# Designing a nanobody against a PIN domain-containing protein

The target is a PIN domain-containing protein from Candidatus Gottesmanbacteria.

Target sequence: MALYVLDSFALLAFLQKESGSGRVNDLLEKARKKQATVLFSEISLGEVYYILIRALGLEEANVMLAHILALPMTMTPVVRDSVLMAAQYKARGAISYADCFVVALAVAEHATVVTGDREFTAFEKDVDILWIDAP

Starting nanobody, numbered sequentially rather than by an antibody scheme: QVQLVESGGGLVQAGGSLRLSCAASGSILSSYLMGWYRQAPGKQRDFLAVILDVGSGLYADSVKGRFTISRDNAKNTAYLQMNSLKVEDTAVYYCAAIDILDDISRYWGQGTQVTVSS

A model of the two together, with the target as the first chain:
């Protein structure tokens, strides 16, 4: 069974239904059928949440959060080992700390990162990446 | 960049129905998070509804159960079906295309007036 980690960008793209969101939808359908496992870091959940608050307001973001938590994803809690691994990736360069948690989770779980955020090209030697859009 | 044009506003009696349309050009509407807002005189622009996916939406409490947002991707158009209209619904109605992927950007239509008479 294949393991995937969505970043915040991939989930936001799915919610917005833009080009490439079809790949996220296909993965979520496979996860619903237990044909794949889709992981999502709680750091990424927090990032999606604050973006939705800014876009819609708190009450509406909470309703959307309920929809997100009902998706066939496995929420991954933040533990010390993941924090320290993410910090090691953060020390390597100018990428967001949140993205470093995605990479750390993907490395630890031997999972493929699912993203459209080109910042992840910095990690192509560390993790497999499934791009949700064509270059 | 996306350009949005609202239509379908007008005068309607309380309890009546109206369907607003938001035609998009310059870009594909399904590339954005689509929403409807309104602004009554002297008030701030209020959120009404946003599309979550085809046939689904998130609504402000004041319109939940009375308004339905939808999108027809073949026509590059979004809709707001407004039922059981109240005098308090009188406002200029705006559609918005919202990009939430990098920075939050909102592209607005010109607005369409809805007037609900008692």
């Amino acid at each position: 069974m294949a393991l995937y980690v969505l970043d915040s960008f991939a989930l936001l793209a799915f919610l917005q239904k833009e080009s490439g969101s079809g790949r996220v939808n296909d993965l979520l359908e496979k996860a619903r059928k237990k044909q794949a496992t889709v992981l999502f870091s709680e750091i990424s959940l927090g990032e999606v949440y604050y973006i939705l608050i800014r876009a819609l307001g708190l009450e509406e973001a909470n309703v959307m959060l309920a929809h997100i938590l009902a998706l066939p994803m496995t929420m991954t809690p933040v533990v010390r080992d993941s924090v320290l691994m993410a910090a090691q990736y953060k020390a390597r360069g100018a990428i967001s700390y949140a993205d470093c948690f995605v990479v750390a989770l993907a490395v630890a779980e031997h999972a493929t990162v699912v993203t459209g955020d080109r910042e992840f090209t910095a990690f192509e030697k560390d993790v497999d990446i499934l791009w949700i859009d064509a270059p | 960049q996306v350009q949005l044009v609202e239509s379908g506003g007008g005068l309607v009696q309380a309890g009546g129905s109206l369907r607003l349309s938001c035609a998009a050009s310059g870009s594909i509407l399904s590339s954005y998070l689509m929403g409807w807002y309104r602004q009554a005189p002297g008030k701030q622009r209020d959120f009404l509804a946003v599309i979550l996916d085809v046939g689904s939406g998130l609504y402000a409490d004041s319109v939940k159960g009375r308004f339905t947002i939808s999108r027809d991707n073949a026509k590059n158009t979004a809709y707001l079906q407004m039922n059981s209209l109240k005098v308090e619904d009188t406002a200029v109605y705006y559609c918005a295309a919202i990009d939430i992927l990098d920075d939050i950007s909102r592209y607005w239509g010109q607005g369409t007036q809805v007037t609900v008479s008692s």

Nothing here comes from an assay: every structure and every effect on binding is a model's prediction.

## CDR2 and CDR3 against the target's helices

Under Asp53→Asn, Leu101→Pro and Arg106→Thr, predicted affinity moves downward from the starting design, our incumbent. In that design, Leu101 in CDR3 lies against the target's Phe9, Leu12, Ala13 and Gln16, and Arg106 hydrogen-bonds to the target backbone at Arg54 and Ala55. Asp53 only grazes target Lys17. The mutant has no reliable pose, but proline and threonine are plausibly too short to replace the CDR3 contacts.

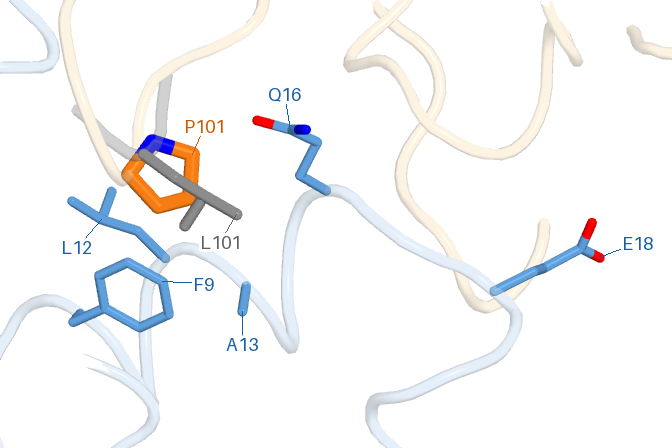
Leu101→Pro near target Phe9, Leu12, Ala13 and Gln16, with the old side chain gray, the new one orange and target residues blue. Only one of the repeated predictions is pictured each time, with dashes for its possible hydrogen bonds; the text follows the consensus of the predictions, so the two can differ.

For binding to the target, Ser30→Leu with Leu52→Glu and Leu58→Trp is predicted to be strongly detrimental. In the incumbent, Ser30 is peripheral, while CDR2's Leu52 rests on target Met64 and His67, and Leu58 on target Glu60 and Val63. The model cannot place this mutant convincingly. A charge against methionine and a bulky indole against the helix are both reasonable suspects.

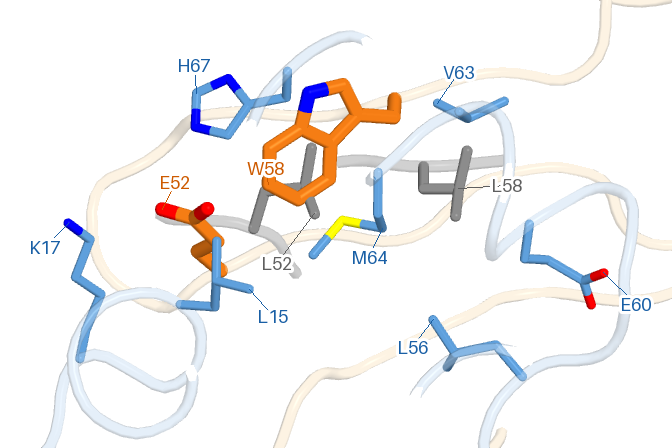
Leu58→Trp and Leu52→Glu near target Glu60, Val63, Met64 and His67.

The Leu52→Gln, Leu58→Asn mutant is an affinity-reducing change in the model. Its pose is also uncertain. Both replacements are neutral but polar, which suggests that the target's Val63 and Met64 want hydrophobic partners.

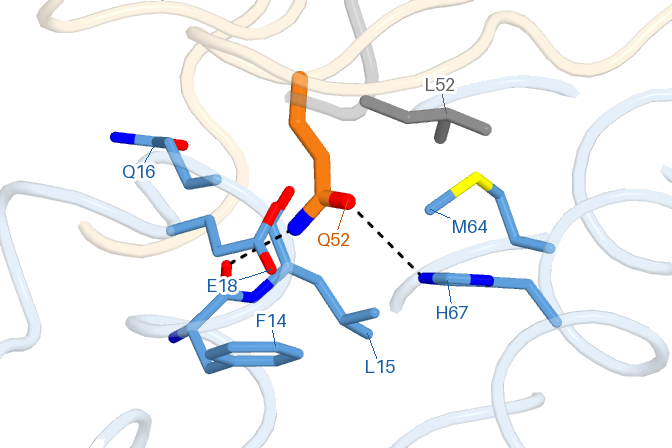
Leu52→Gln near target Leu15, Met64 and His67.

Bottom line on Ser30→Asp, Leu58→Tyr and Ile100→Val: much poorer predicted binding. The incumbent's Ile100 contacts target Leu12 and Gln16, and its backbone hydrogen-bonds to that glutamine. Valine may offer too little reach, and tyrosine may fit poorly at 58, but without a dependable pose these remain guesses.

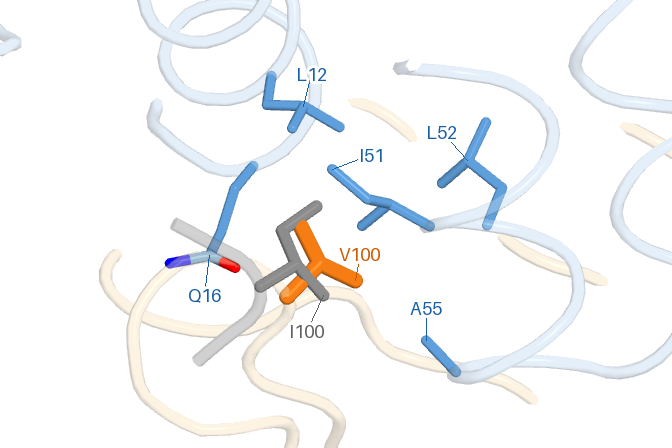
Ile100→Val near target Leu12, Gln16 and Ile51.

Under Ser31→Glu and Arg106→Pro, modelled affinity drops sharply. The incumbent's Ser31, in CDR1, bonds to target Gln16 through its backbone, which glutamate could in principle still do. Proline, however, cannot supply arginine's hydrogen bonds and may distort CDR3. No trustworthy pose emerges, so the starting design stays.

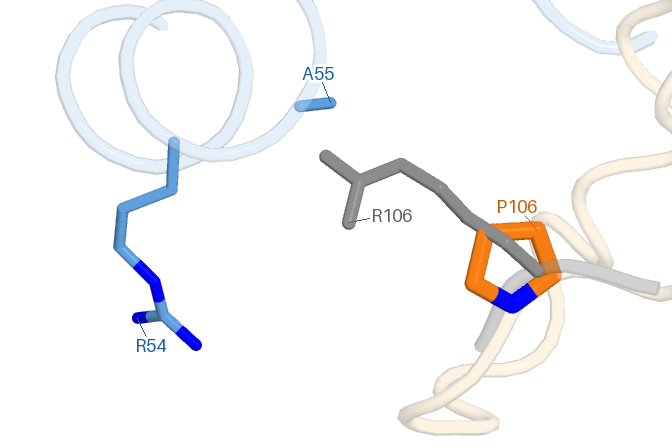
Arg106→Pro near target Arg54 and Ala55, with the mutant laid onto the earlier design's pose.

## Around the target's Leu12, Leu15 and Gln16

For binding, Val54→Asn with Ile100→Leu is predicted to be beneficial. Leu100 keeps the backbone bond to target Gln16, and its side chain now touches target Leu12 and Ile51. Leucine branches farther from the backbone than isoleucine, which may suit this hydrophobic spot. Val54 had no steady contact, and Asn54 only brushes target His67, but neighboring Asp53 gains a hydrogen bond to that histidine and packing against it and target Phe14. Either swap could be responsible, and both enter the incumbent.

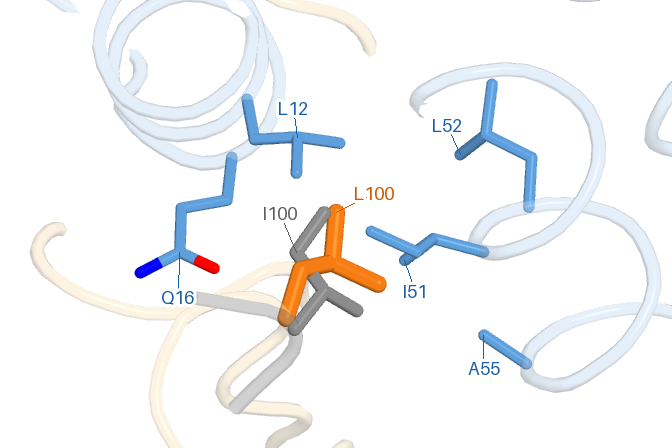
Ile100→Leu near target Leu12, Gln16 and Ile51.

The Leu100→Ile, Ile104→Asn mutant is predicted to be a strongly affinity-reducing change. It undoes the leucine and puts an amide where Ile104 lies against target Ile51, Arg54 and Ala55. Lost hydrophobic packing is a sensible explanation, though the pose is too uncertain to check.

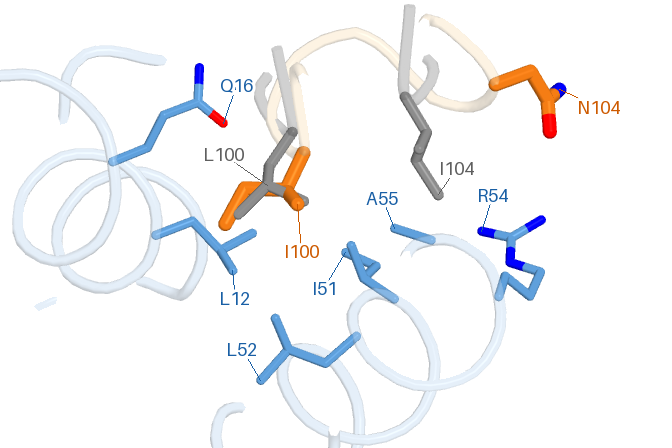
Leu100→Ile and Ile104→Asn near target Leu12, Ile51, Arg54 and Ala55.

Bottom line on Leu33→Asn: greatly improved predicted binding, from a single swap. Leu33 in CDR1 sat against target Gln16 and Leu56, whereas Asn33 hydrogen-bonds to the backbone of target Leu15. The whole pose shifts. Framework Tyr37 now packs against and hydrogen-bonds to target Glu60, and Phe47 meets target Glu59, while Asp53 leaves target Phe14 and His67. A small amide seems to suit the exposed backbone and let the framework settle in. Asn33 joins the incumbent.

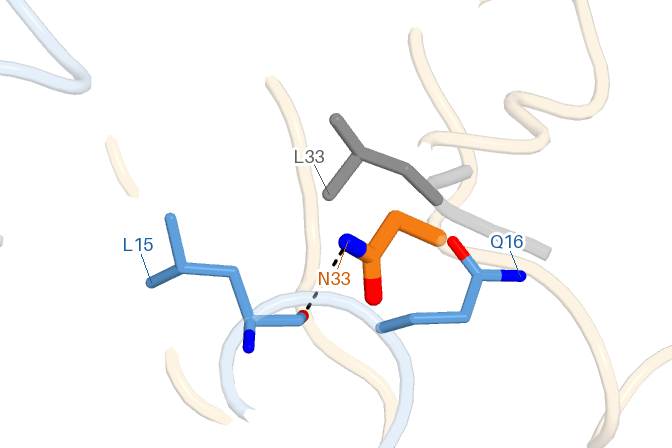
Leu33→Asn near target Leu15 and Gln16, with the old binder laid onto the new pose.

Under Leu101→Lys, predicted affinity moves steeply downward. The leucine covers target Leu12, Ala13 and Pro135, but the lysine lies against target Glu18 instead, with a backbone bond to Gln16. Binder Asp99 also gains a bond to Gln16, while Asp53 loses its bonds to target Glu18 and Ser19. The new polar contacts apparently cannot pay for those losses and the uncovered hydrophobic patch.

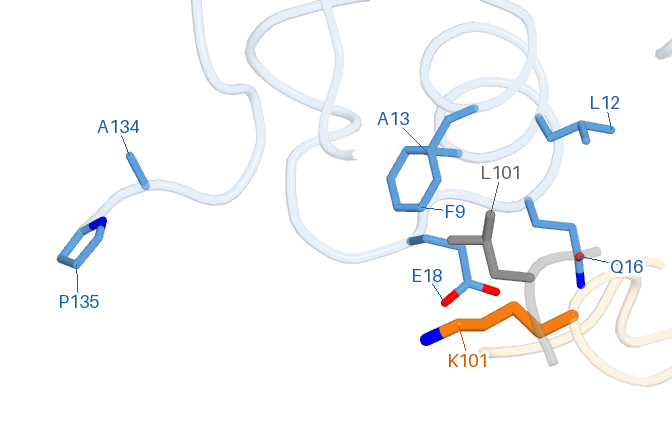
Leu101→Lys near target Leu12, Ala13, Gln16, Glu18 and Pro135.

## The target's Lys17–Glu18 loop and its neighbors

For binding, Asn54→Gly with Ile104→Val is detrimental in the model. Valine keeps isoleucine's partners, target Ile51, Ala55 and Leu56, and Leu101 even picks up target Phe9. The clearer loss is in CDR2. Asn54 hydrogen-bonded to target Glu18 and lay against it and Ser19, both of which glycine scarcely reaches, and Asp53 loses its bond to the Glu18 backbone. That points toward the missing amide without clearing the valine.

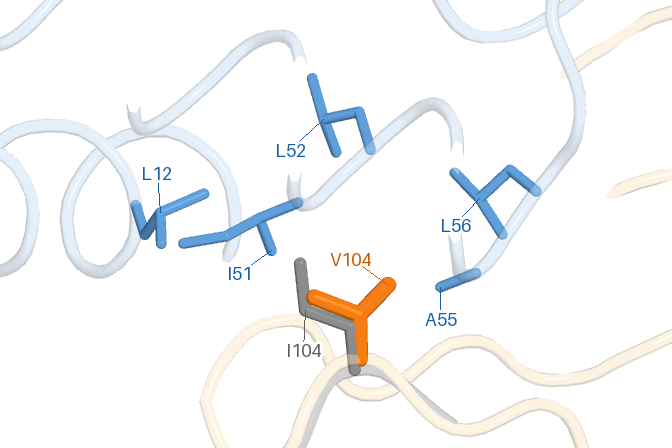
Ile104→Val near target Ile51, Ala55 and Leu56.

The Asp53→Gly, Ser56→Val, Ile98→Thr mutant is predicted to be affinity-enhancing. Asp53 engaged target Lys17, Glu18 and Ser19, whereas Gly53 makes a backbone-to-backbone hydrogen bond with target Leu15, perhaps because having no side chain lets the loop come close. Val56 skims target His67, where serine had no steady contact, and Thr98 settles against target Leu56, which isoleucine only grazed.

Elsewhere, binder Leu58 gains target Met64, and Asn73 and Asp99 bond to target Glu18 and Gln16 respectively. Asn54 gives up its packing on the target loop, and Phe47 leaves Glu59. The credit cannot be divided, and all three swaps carry forward.

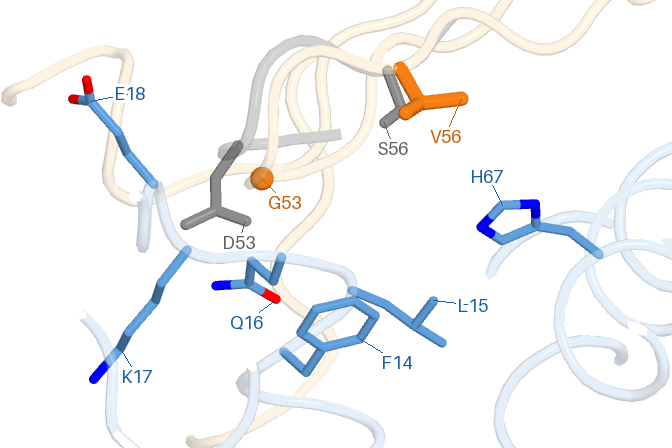
Asp53→Gly and Ser56→Val near target Leu15, Lys17, Glu18 and His67, with the old binder laid onto the new pose.

## Around the target's Phe9, Gln16 and Glu18

Bottom line on Gly53→Thr, Thr98→Lys and Leu101→Ile: much poorer expected binding. Threonine may crowd the backbone contact with target Leu15, and lysine brings a charge to target Leu56. Isoleucine changes the shape of a residue that spans target Phe9, Leu12, Ala13, Gln16 and Lys17. No credible pose is available to tell these explanations apart.

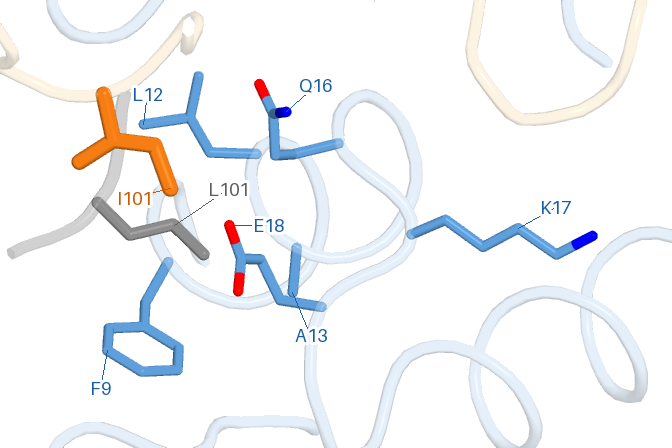
Leu101→Ile near target Phe9, Leu12, Ala13, Gln16 and Lys17.

Under Ser31→Pro, Asn54→Thr and Leu101→Asn, computed affinity falls a long way. Pro31 loses the backbone bond to target Gln16, and Asn101 abandons the hydrophobic patch, barely reaching target Glu18. Binder Asp99 ends up near that like-charged glutamate, Asn73 loses its bond to it, and Tyr37 loses packing against target Glu60. Thr54 packs better against target Phe14, and Phe47 and Val56 gain contacts, but these seem too little compensation.

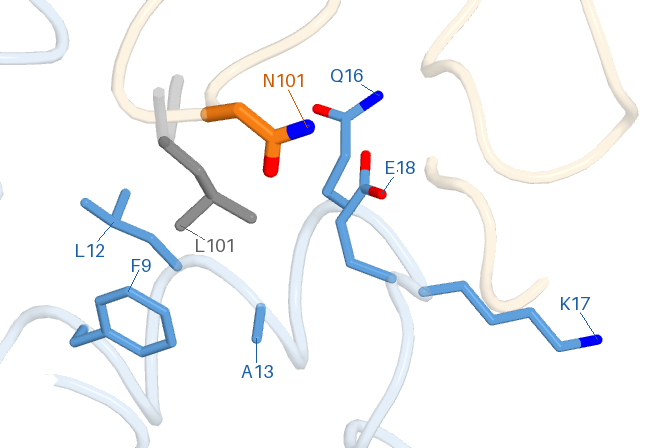
Leu101→Asn near target Phe9, Leu12, Ala13 and Glu18.

For binding, Gly53→Val with Leu100→Val is predicted to be highly detrimental. Val53 rests on target Gln16 and Lys17, but the backbone bond to Leu15 is gone. Val100 still bonds to Gln16 and touches the target's Leu52, yet trades target Leu12 for Leu56. Binder Leu52, Asn73 and Asp99 lose contacts too. This fits a preference for no side chain at 53 and for leucine's reach at 100.

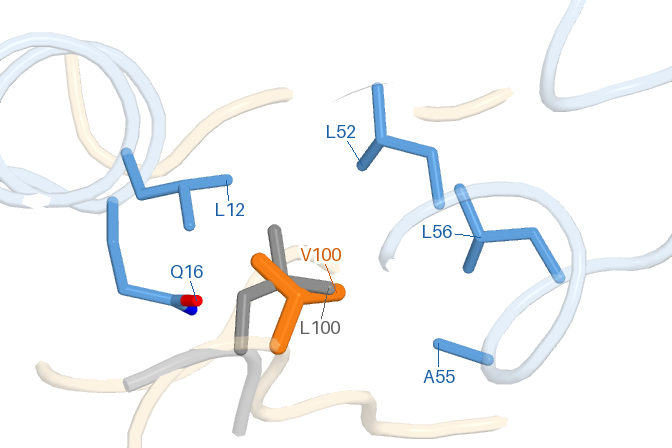
Leu100→Val near target Leu12, Gln16, Leu52 and Leu56.

The Leu29→Thr, Asp99→Arg, Asp102→His mutant is an affinity-enhancing change in the model. Arg99 exchanges aspartate's hydrogen bond to target Gln16 for a salt bridge with Glu18. His102 lies against target Phe9, where aspartate made no steady contact. Position 29 stays off the interface.

Binder Ser31 also gains target Glu18, Asn33 bonds to Gln16, and Asn54 bonds to the Phe14 backbone, while Leu52, Asn73 and Leu101 each shed contact. Charge pairing and ring packing are the likely contributors, though neither is isolated. All three swaps are kept.

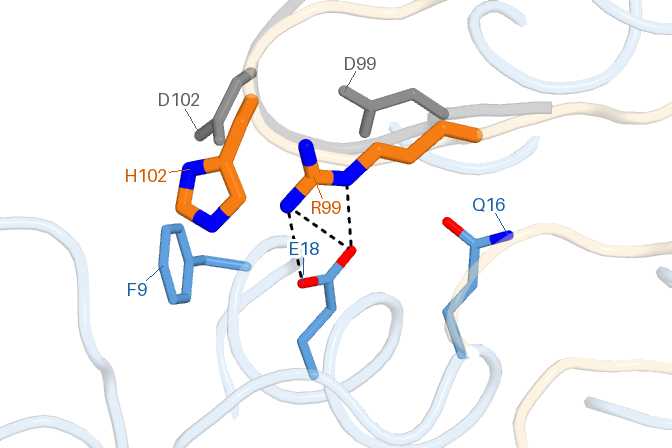
Asp99→Arg and Asp102→His near target Phe9, Gln16 and Glu18.

## The interface as a whole

That mutant is the best design overall, with a confidently modelled interface and far better predicted binding than the start.

Final nanobody: QVQLVESGGGLVQAGGSLRLSCAASGSITSSYNMGWYRQAPGKQRDFLAVILGNGVGLYADSVKGRFTISRDNAKNTAYLQMNSLKVEDTAVYYCAATRLLHDISRYWGQGTQVTVSS

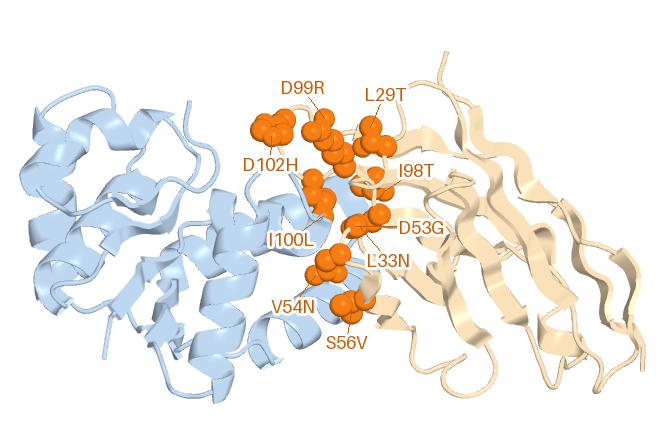
The final complex, with the target pale blue, the binder pale orange and side chains that differ from the start as orange spheres.

The predictions favor hydrogen bonds along the target's Phe14–Gln16 stretch. Binder Asn33, Gly53 and Asn54 serve this region, together with the backbones of Ser31, Thr98 and Leu100. Asn33 is the only retained swap whose benefit is shown on its own.

Around those bonds, the predictions favor hydrophobic cover. That means leucines at binder 100 and 101 for the surface formed by target Phe9, Leu12 and Ala13, with His102 beside Phe9. Binder Leu52, Val56 and Leu58 cover target Met64, His67 and Val63. The target's acidic residues take complementary partners: Arg99 for Glu18, and Arg106 and Tyr37 for Glu60, with Phe47 packed alongside.

The clearest thing to avoid is lysine at 101. Evidence from combined swaps also argues against other replacements there, β-branched residues at 53 or 100, polar residues at 52, amides or large aromatics at 58, smaller residues at 104, and proline at 31 or 106.